# Mutations in a nanobody against CbiX

The target is the cobalamin biosynthesis protein CbiX from Pseudomonadota.

Target sequence: MKGILLFGHGARNPAWALPFERIRQAILATDAAALVEPGFLELMRPTFAEGIDTLVGQGATEIVVVPIFVAGGGHVNKDLPPLADQAMTRHAGLIIRLAPPVGEAAPVLAAMADYALNVVPFE

Starting nanobody, numbered sequentially rather than by an antibody scheme: QLQLVESGGGLVQAGGSLRLSCTASGSTSGMGWFRQGPGKEREFVASISEDGSSTYYADSVKGRFTISRDNAKNTLYLQMNSLKSEDTAVYYCAAPKWDPDKTLRQHWGKGTRVTVSS

Computed backbone of the complex, before any changes:
């Protein structure tokens, strides 16, 4: 069964988690049986490891990690692979796939452009 | 390709000790031990991070088993103390490795048999 882990950096301000919950709810509105959890690098729960463990406990055998980042680099390239490695060592039948950061997806870029053009309507 | 070779299994009396080793053919990231008892599914035993700074244990082995690694020798260890008949299993070394398509998969050794007699 497939799971989705929404990966984010985390922040001290708890409001940082709100967009992740909104994305999670949007996925569930499309597929109520979807297995979806957030996972944060630091400063917030659930951590990446906790998010993985939760999805496996729900029956996931393959997890796609979706980095909620505008661009690759730093945390995505350096910090995420070791987190996935460590989480993997606790789960025998698990496969983990890394998706590109959402900011590299053409539909996401198109939506950002539309937003930028239309955020304040002009006559 | 990554190869993992376990050793150190054998027959031991309950209450006794064994030390398992797993030698990797190259450098690895995190590593772990799993076991499969008679008629049971393979289960997690212990894992350790690449630099050894983080360890995790199944509840059934906490306080009795110690995982460690020597990266200079590409070797993973499991010290098993206070062995119980329930610890009888084939013990497998595991290490995740990334495929070129950004998929992370477990690589497994062939296993080493541990039998704990009462």
């Amino acid at each position: 069964m497939k799971g989705i882990l929404l990966f984010g950096h985390g922040a001290r301000n708890p409001a940082w988690a709100l967009p992740f919950e909104r994305i999670r709810q949007a996925i569930l509105a499309t597929d109520a049986a979807a297995l979806v959890e957030p996972g944060f690098l630091e400063l917030m729960r659930p951590t990446f490891a906790e998010g993985i463990d939760t999805l496996v406990g729900q029956g996931a055998t393959e997890i796609v990690v979706v980095p909620i980042f505008v661009a690759g680099g730093g945390h995505v390239n350096k910090d995420l692979p070791p987190l996935a490695d460590q989480a993997m060592t606790r789960h025998a039948g698990l496969i983990i796939r890394l998706a590109p950061p959402v900011g590299e997806a053409a539909p996401v870029l198109a939506a950002m452009a539309d937003y930028a053009l239309n955020v304040v309507p002009f006559e | 390709q990554l190869q993992l070779v376990e050793s150190g299994g054998g027959l031991v009396q309950a209450g006794g000790s064994l030390r398992l080793s797993c030698t990797a053919s190259g450098s690895t990231s995190g590593m772990g031990w799993f076991r499969q008892g008679p008629g049971k599914e393979r289960e997690f035993v212990a894992s350790i991070s690449e630099d050894g700074s983080s360890t995790y244990y199944a509840d059934s082995v906490k306080g009795r088993f110690t995982i460690s690694r020597d990266n200079a020798k590409n070797t993973l260890y499991l010290q098993m103390n206070s062995l119980k008949s329930e610890d009888t299993a084939v013990y497998y070394c595991a290490a995740p490795k990334w495929d070129p398509d950004k998929t992370l998969r477990q690589h497994w050794g062939k296993g080493t048999r541990v039998t704990v007699s009462s």

All structures and binding outcomes here are computed predictions, and none comes from an experiment.

## G to K at position 30

The first mutant changes G to K at position 30, in the binder's CDR1 loop, and scores far below the starting design, which serves as the baseline. G30 only grazes D85 and T89 on a target helix. With lysine, the nanobody cannot be placed on the target with confidence, so there are no new contacts to interpret. A long side chain may simply lack room so near the helix. G30 stays.

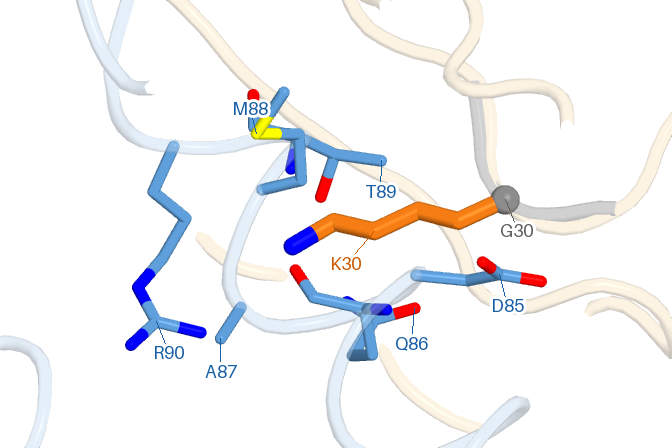
G to K at position 30 is laid onto the baseline pose, with the old residue gray, the new one orange and target residues D85 to R90 blue. The close-ups each come from a single predicted structure, whose polar contacts are dashed; the discussion ignores those that don't recur across predictions.

## G to S at position 30

Changing G to S at position 30 is predicted to be tolerated, with no clear gain or loss. The serine rests against target D85, while binder Y56 loses touch with target Q86. In this setting a small side chain seems to fit without adding much, and the baseline is kept.

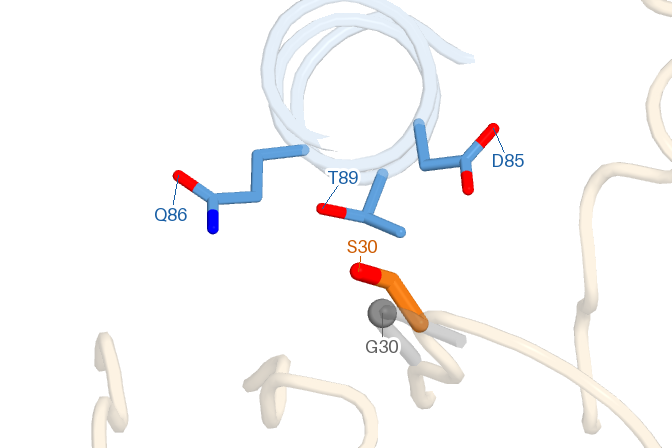
G to S at position 30 is shown with target D85, Q86 and T89.

## T to G at position 103

With T to G at position 103, in CDR3, predicted affinity is lower. T103 lies against target R97 and hydrogen bonds to it, and the mutant yields no reliable bound arrangement. The flanking binder residues, K102 and L104, pair their backbones with a target strand. Glycine may loosen that stretch as well as removing the threonine side chain, and the mutation is dropped.

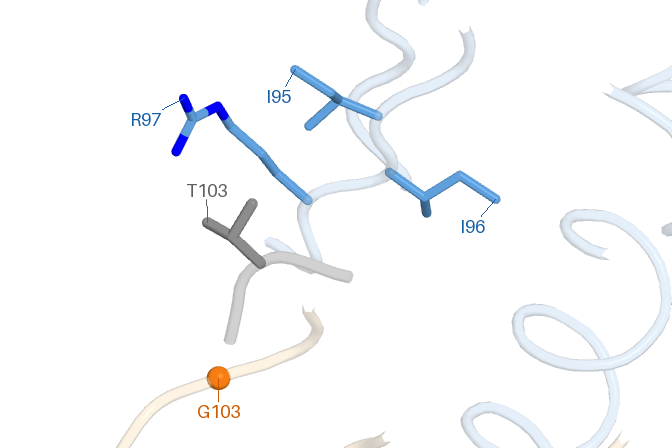
T to G at position 103 is laid onto the baseline pose beside target I95, I96 and R97.

## K to Y at position 102

The mutant with K to Y at position 102 scores level with the baseline. Both residues form the same backbone hydrogen bond to target L98, which probably explains why the side chain matters little. Binder F34 and Y56 lose contact with target T89 and Q86, respectively, at no evident cost. K102 is retained.

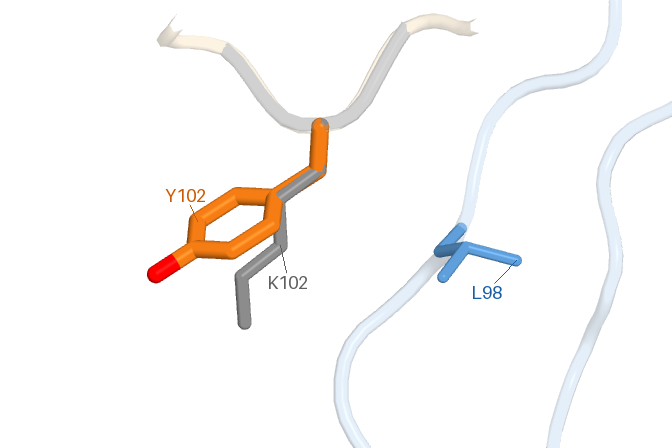
K to Y at position 102 is shown with target L98.

## Y to D at position 56

Changing Y to D at position 56, at the edge of CDR2, leaves the modelled interaction about as strong as before. The tyrosine leans on target Q86 and R90, whereas aspartate forms a salt bridge with R90. Binder F34 also loses its packing against target T89 and R90. The new charge pair may only offset the lost packing, and Y56 stays.

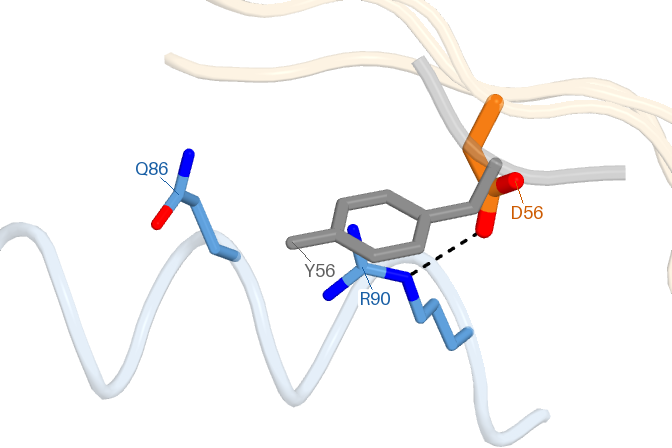
Y to D at position 56 is shown with target Q86 and R90.

## L to F at position 104

The mutation L to F at position 104, in CDR3, is predicted to be severely damaging. Leucine nestles against A84 and M88 on the target helix while its backbone pairs with I96 on the target strand. No trustworthy complex emerges with phenylalanine. Since both residues are hydrophobic, the likely difficulty is the size and shape of the rigid ring. The baseline keeps leucine.

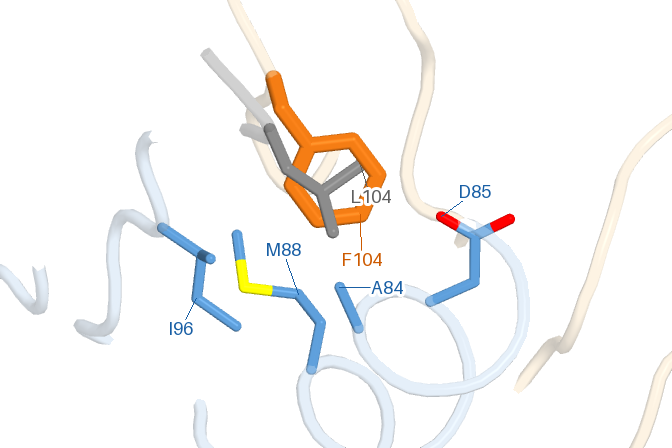
L to F at position 104 is laid onto the baseline pose among target A84, D85, M88 and I96.

## S to G at position 29

When CDR1 carries S to G at position 29, the modelled interaction gets much stronger. S29 touches target D85 and hydrogen bonds to it, whereas glycine hardly reaches it. Instead, the backbone of binder G30 now bonds to D85, and binder Q106 gains a hydrogen bond to the backbone of target H91. Binder W98 gives up its bond to D85, and F34 and Y56 shed some packing.

One reading is that the serine hydroxyl holds D85 in a less useful arrangement, and its removal lets the binder settle differently. An existing hydrogen bond is not always worth keeping. This mutant becomes the baseline.

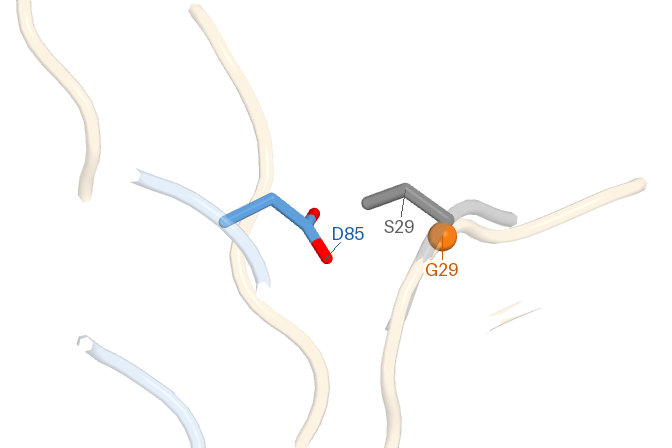
S to G at position 29 is shown with target D85.

## G to S at position 30, beside G29

On the new baseline, G to S at position 30 is computed to be highly unfavorable. Serine presses against target D85 and Q86, and the backbone hydrogen bond to D85 disappears. Binder Q106 loses its packing on target M88 and its bond to H91, although binder F34, F44 and K102 gain contacts.

The same mutation is neutral in the starting design, which has neither of these hydrogen bonds to lose. Its cost therefore seems to come from undoing the arrangement that G29 allows. G30 is kept.

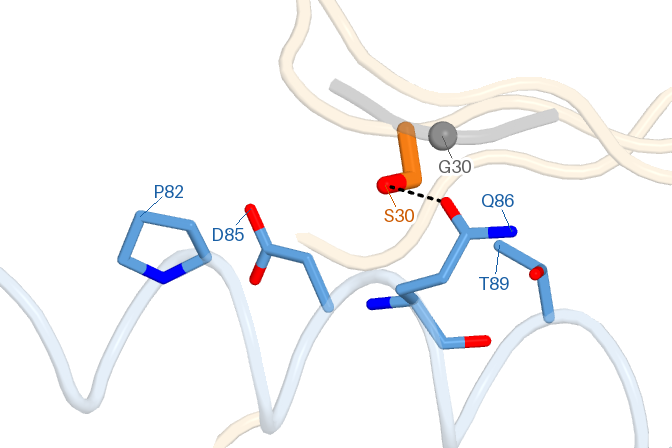
G to S at position 30 is shown with target P82, D85, Q86 and T89.

## P to N at position 96

Predicted affinity is higher with P to N at position 96, near the start of CDR3. Proline sits against target D85, M88 and T89 but cannot donate a hydrogen bond. Asparagine keeps the contact with M88 and bonds to both the backbone and the side chain of D85, a plausible source of the gain.

Elsewhere, binder Q106 trades packing on target M88 for packing on A92 and bonds to the backbone of G93. Binder T103 no longer packs against target R97, and binder E50 comes near the similarly charged D85. The mutation is carried forward, giving a baseline with G29 and N96.

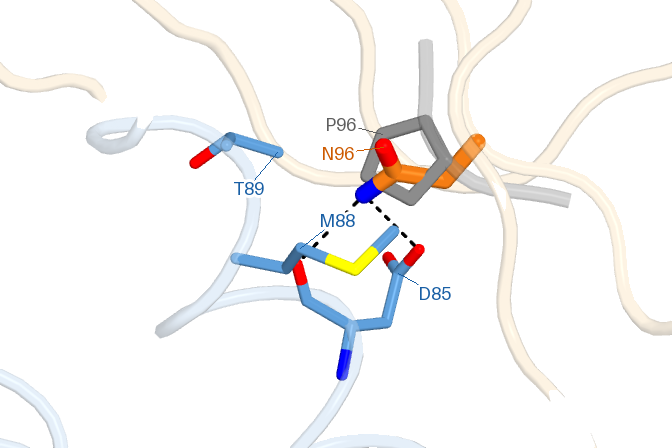
P to N at position 96 is shown with target D85, M88 and T89.

## N to F at position 96

A mutant with N to F at position 96 scores far below the baseline. Phenylalanine has no amide to reproduce the side-chain hydrogen bonding to target D85, and its ring may crowd a space that accommodates proline or asparagine. The mutant's placement on the target is too uncertain to confirm either explanation. N96 stays.

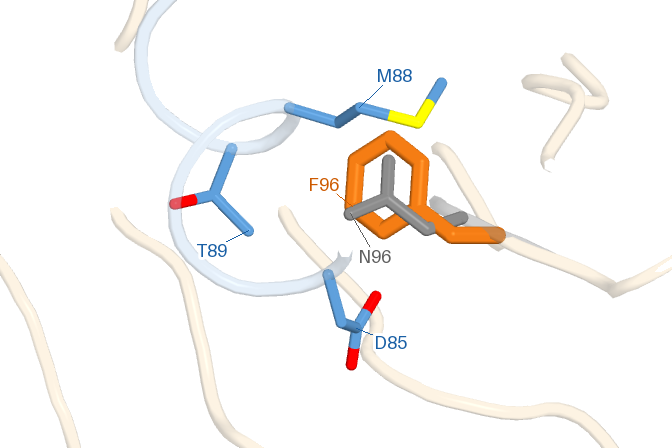
N to F at position 96 is shown with target D85, M88 and T89.

## L to H at position 104

The modelled interaction gets weaker with L to H at position 104. In this baseline, leucine contacts target A84, D85 and M88. Histidine preserves the backbone pairing with target I96 and adds a hydrogen bond to D85, but loses A84. A polar ring is probably a poor substitute for an aliphatic side chain beside alanine and methionine, even with the added bond. The mutation is not kept.

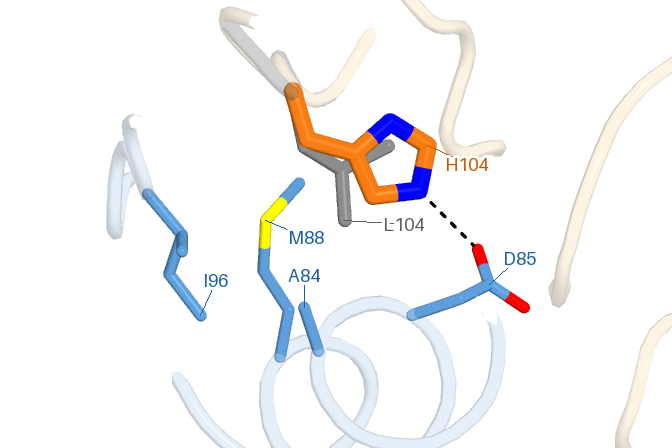
L to H at position 104 is shown with target A84, D85, M88 and I96.

## G to R at position 29

Changing G to R at position 29 is computed to be neutral. Like glycine, arginine only brushes target D85, and it forms no salt bridge despite its charge. Binder E50 is no longer close to D85, without evident benefit. That so large a residue is tolerated suggests the earlier gain comes from removing serine, rather than from a special property of glycine. The baseline keeps G29.

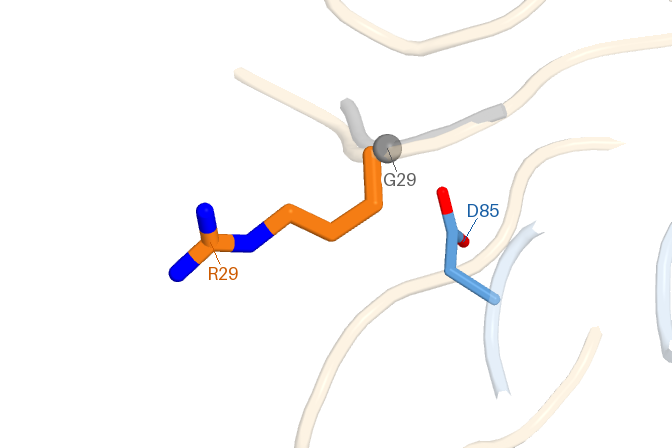
G to R at position 29 is shown with target D85.

## G to A at position 30

With G to A at position 30, predicted affinity is essentially unchanged. Alanine retains the backbone hydrogen bond to target D85 and also rests against that residue, while binder F44 gains contact with target T89. The contrast with serine beside G29 suggests that a small side chain is acceptable provided the backbone bond survives. G30 remains.

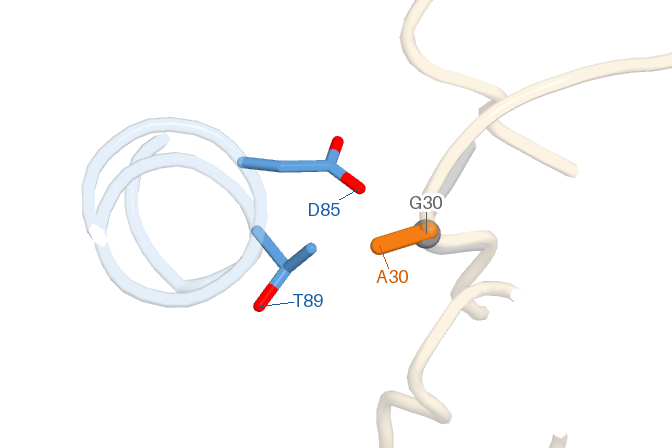
G to A at position 30 is shown with target D85 and T89.

## L to P at position 104

The mutation L to P at position 104 makes the modelled interaction much weaker. Proline still touches target M88 but loses A84 and D85, along with the backbone pairing to I96. The backbone bond between binder K102 and target L98 also goes, as does the packing of binder Q106 on target A92. Proline lacks an amide hydrogen and restricts backbone angles, so it probably disrupts the pairing along this whole stretch. L104 is retained.

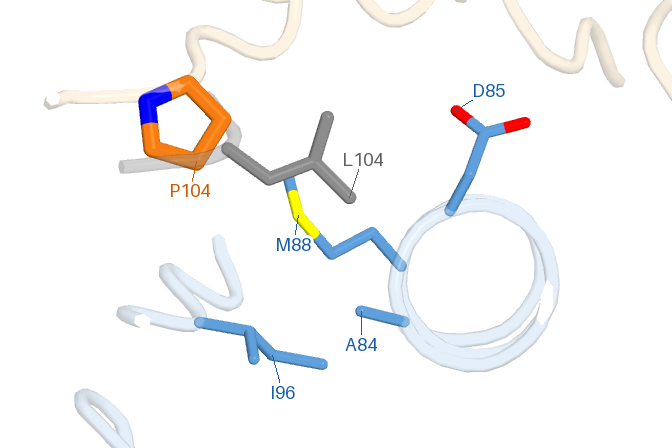
L to P at position 104 is shown with target A84, D85, M88 and I96.

## S to Q at position 54

In CDR2, S to Q at position 54 is predicted to be tolerated but brings no advantage. Either residue makes only glancing contact with target Q86, as expected at the rim of an interface. Binder T103 regains its packing against target R97 with no apparent effect, and the baseline stands.

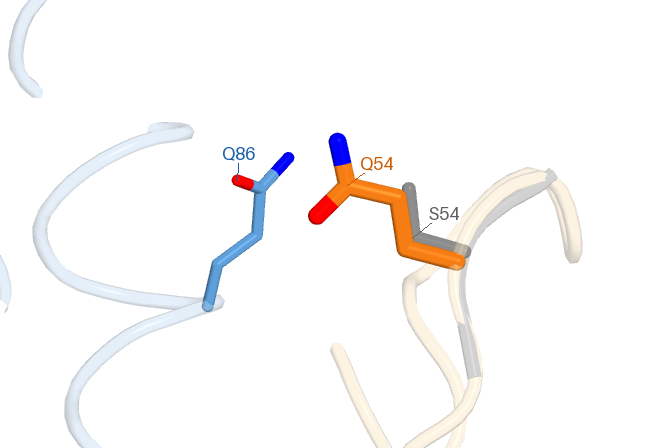
S to Q at position 54 is shown with target Q86.

## S to K at position 47

Predicted affinity is far lower with S to K at position 47, in the framework just before CDR2. Serine sits against target T89 and hydrogen bonds to it. Lysine still touches T89 but bonds to the backbone of target Q86 instead.

Other contacts appear, including hydrogen bonds from binder Y56 to target R90 and from binder N96 to target T89, so the contacts alone do not explain so large a loss. Fitting a long, charged side chain into a site suited to serine may be costly. S47 stays.

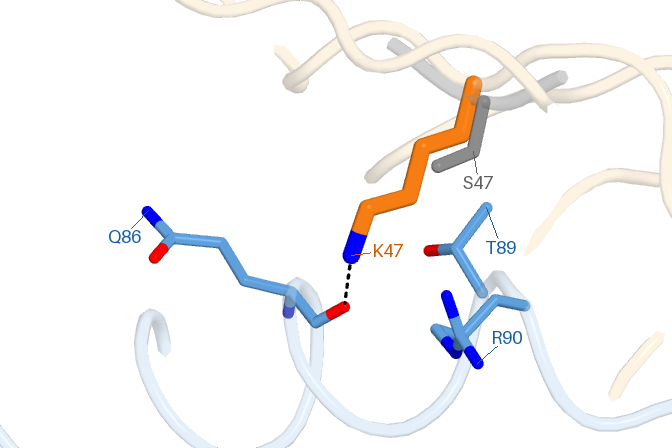
S to K at position 47 is shown with target Q86, T89 and R90.

## W to F at position 98

The mutant with W to F at position 98, in CDR3, scores below the baseline. Tryptophan spans P81 and A84 on the target helix and L98 on the target strand. Phenylalanine reaches P81 and L98 but misses A84, suggesting that the larger ring system covers this nonpolar patch better. W98 is kept.

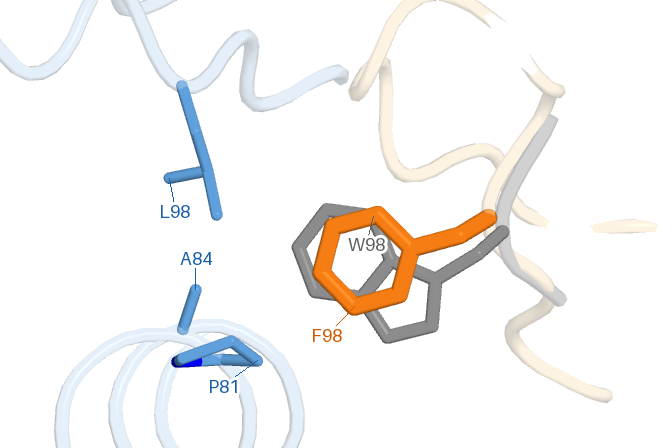
W to F at position 98 is shown with target P81, A84 and L98.

## S to M at position 54

Changing S to M at position 54 makes no appreciable difference to predicted affinity. Serine just skims target Q86, and methionine finds no consistent partner on the target. As with glutamine, the side chain appears to lie outside the working interface, and the baseline is unchanged.

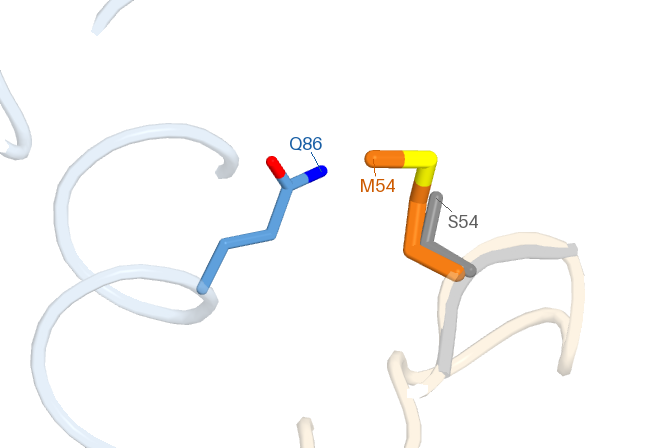
S to M at position 54 is shown with target Q86.

## The final design and what the target favors

The best design carries S to G at position 29 and P to N at position 96. It scores far above the starting nanobody, and its interface is predicted with confidence.

Final sequence: QLQLVESGGGLVQAGGSLRLSCTASGSTGGMGWFRQGPGKEREFVASISEDGSSTYYADSVKGRFTISRDNAKNTLYLQMNSLKSEDTAVYYCAANKWDPDKTLRQHWGKGTRVTVSS

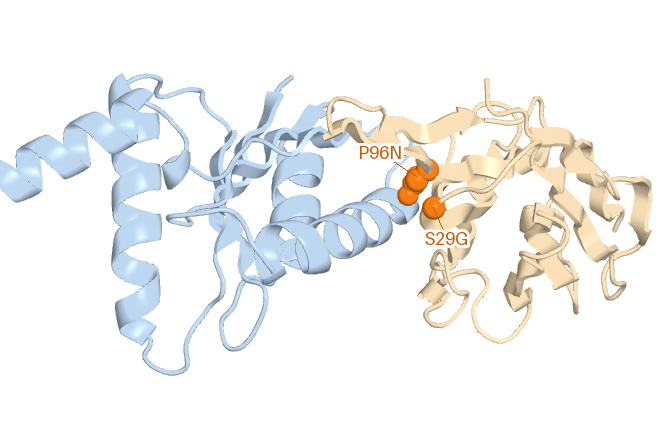
The whole final complex is shown with the target pale blue, the binder pale orange and the side chains that differ from the start as orange spheres.

The predictions favor a binder that engages both the target helix from P81 to R90 and the strand from I95 to L98. On the helix, target D85 is best served by the backbone of binder position 30, as glycine or alanine, and by a compact polar amide, asparagine, at position 96. Position 29 does equally well as glycine or arginine, while serine there appears to hold the design back. Binder S47 supplies a small hydrogen-bonding partner for target T89.

The nonpolar surface around target A84 favors a broad aromatic tryptophan at binder position 98 and an aliphatic leucine at 104. Along the strand, the predictions favor intact backbone pairing from binder positions 102 and 104 to target L98 and I96, with either lysine or tyrosine at 102. Binder F34, F44, Q106 and W108 contact the end of the target helix and the following loop, and binder D101 forms a salt bridge with target R97, though no mutant tests these positions. The substitutions tried at 54 and 56 make little difference.

The predictions argue against lysine at binder positions 30 and 47, serine at 30 once G29 is present, and phenylalanine at 96, 98 or 104. They also disfavor histidine or proline at 104 and, at least in the starting design, glycine at 103.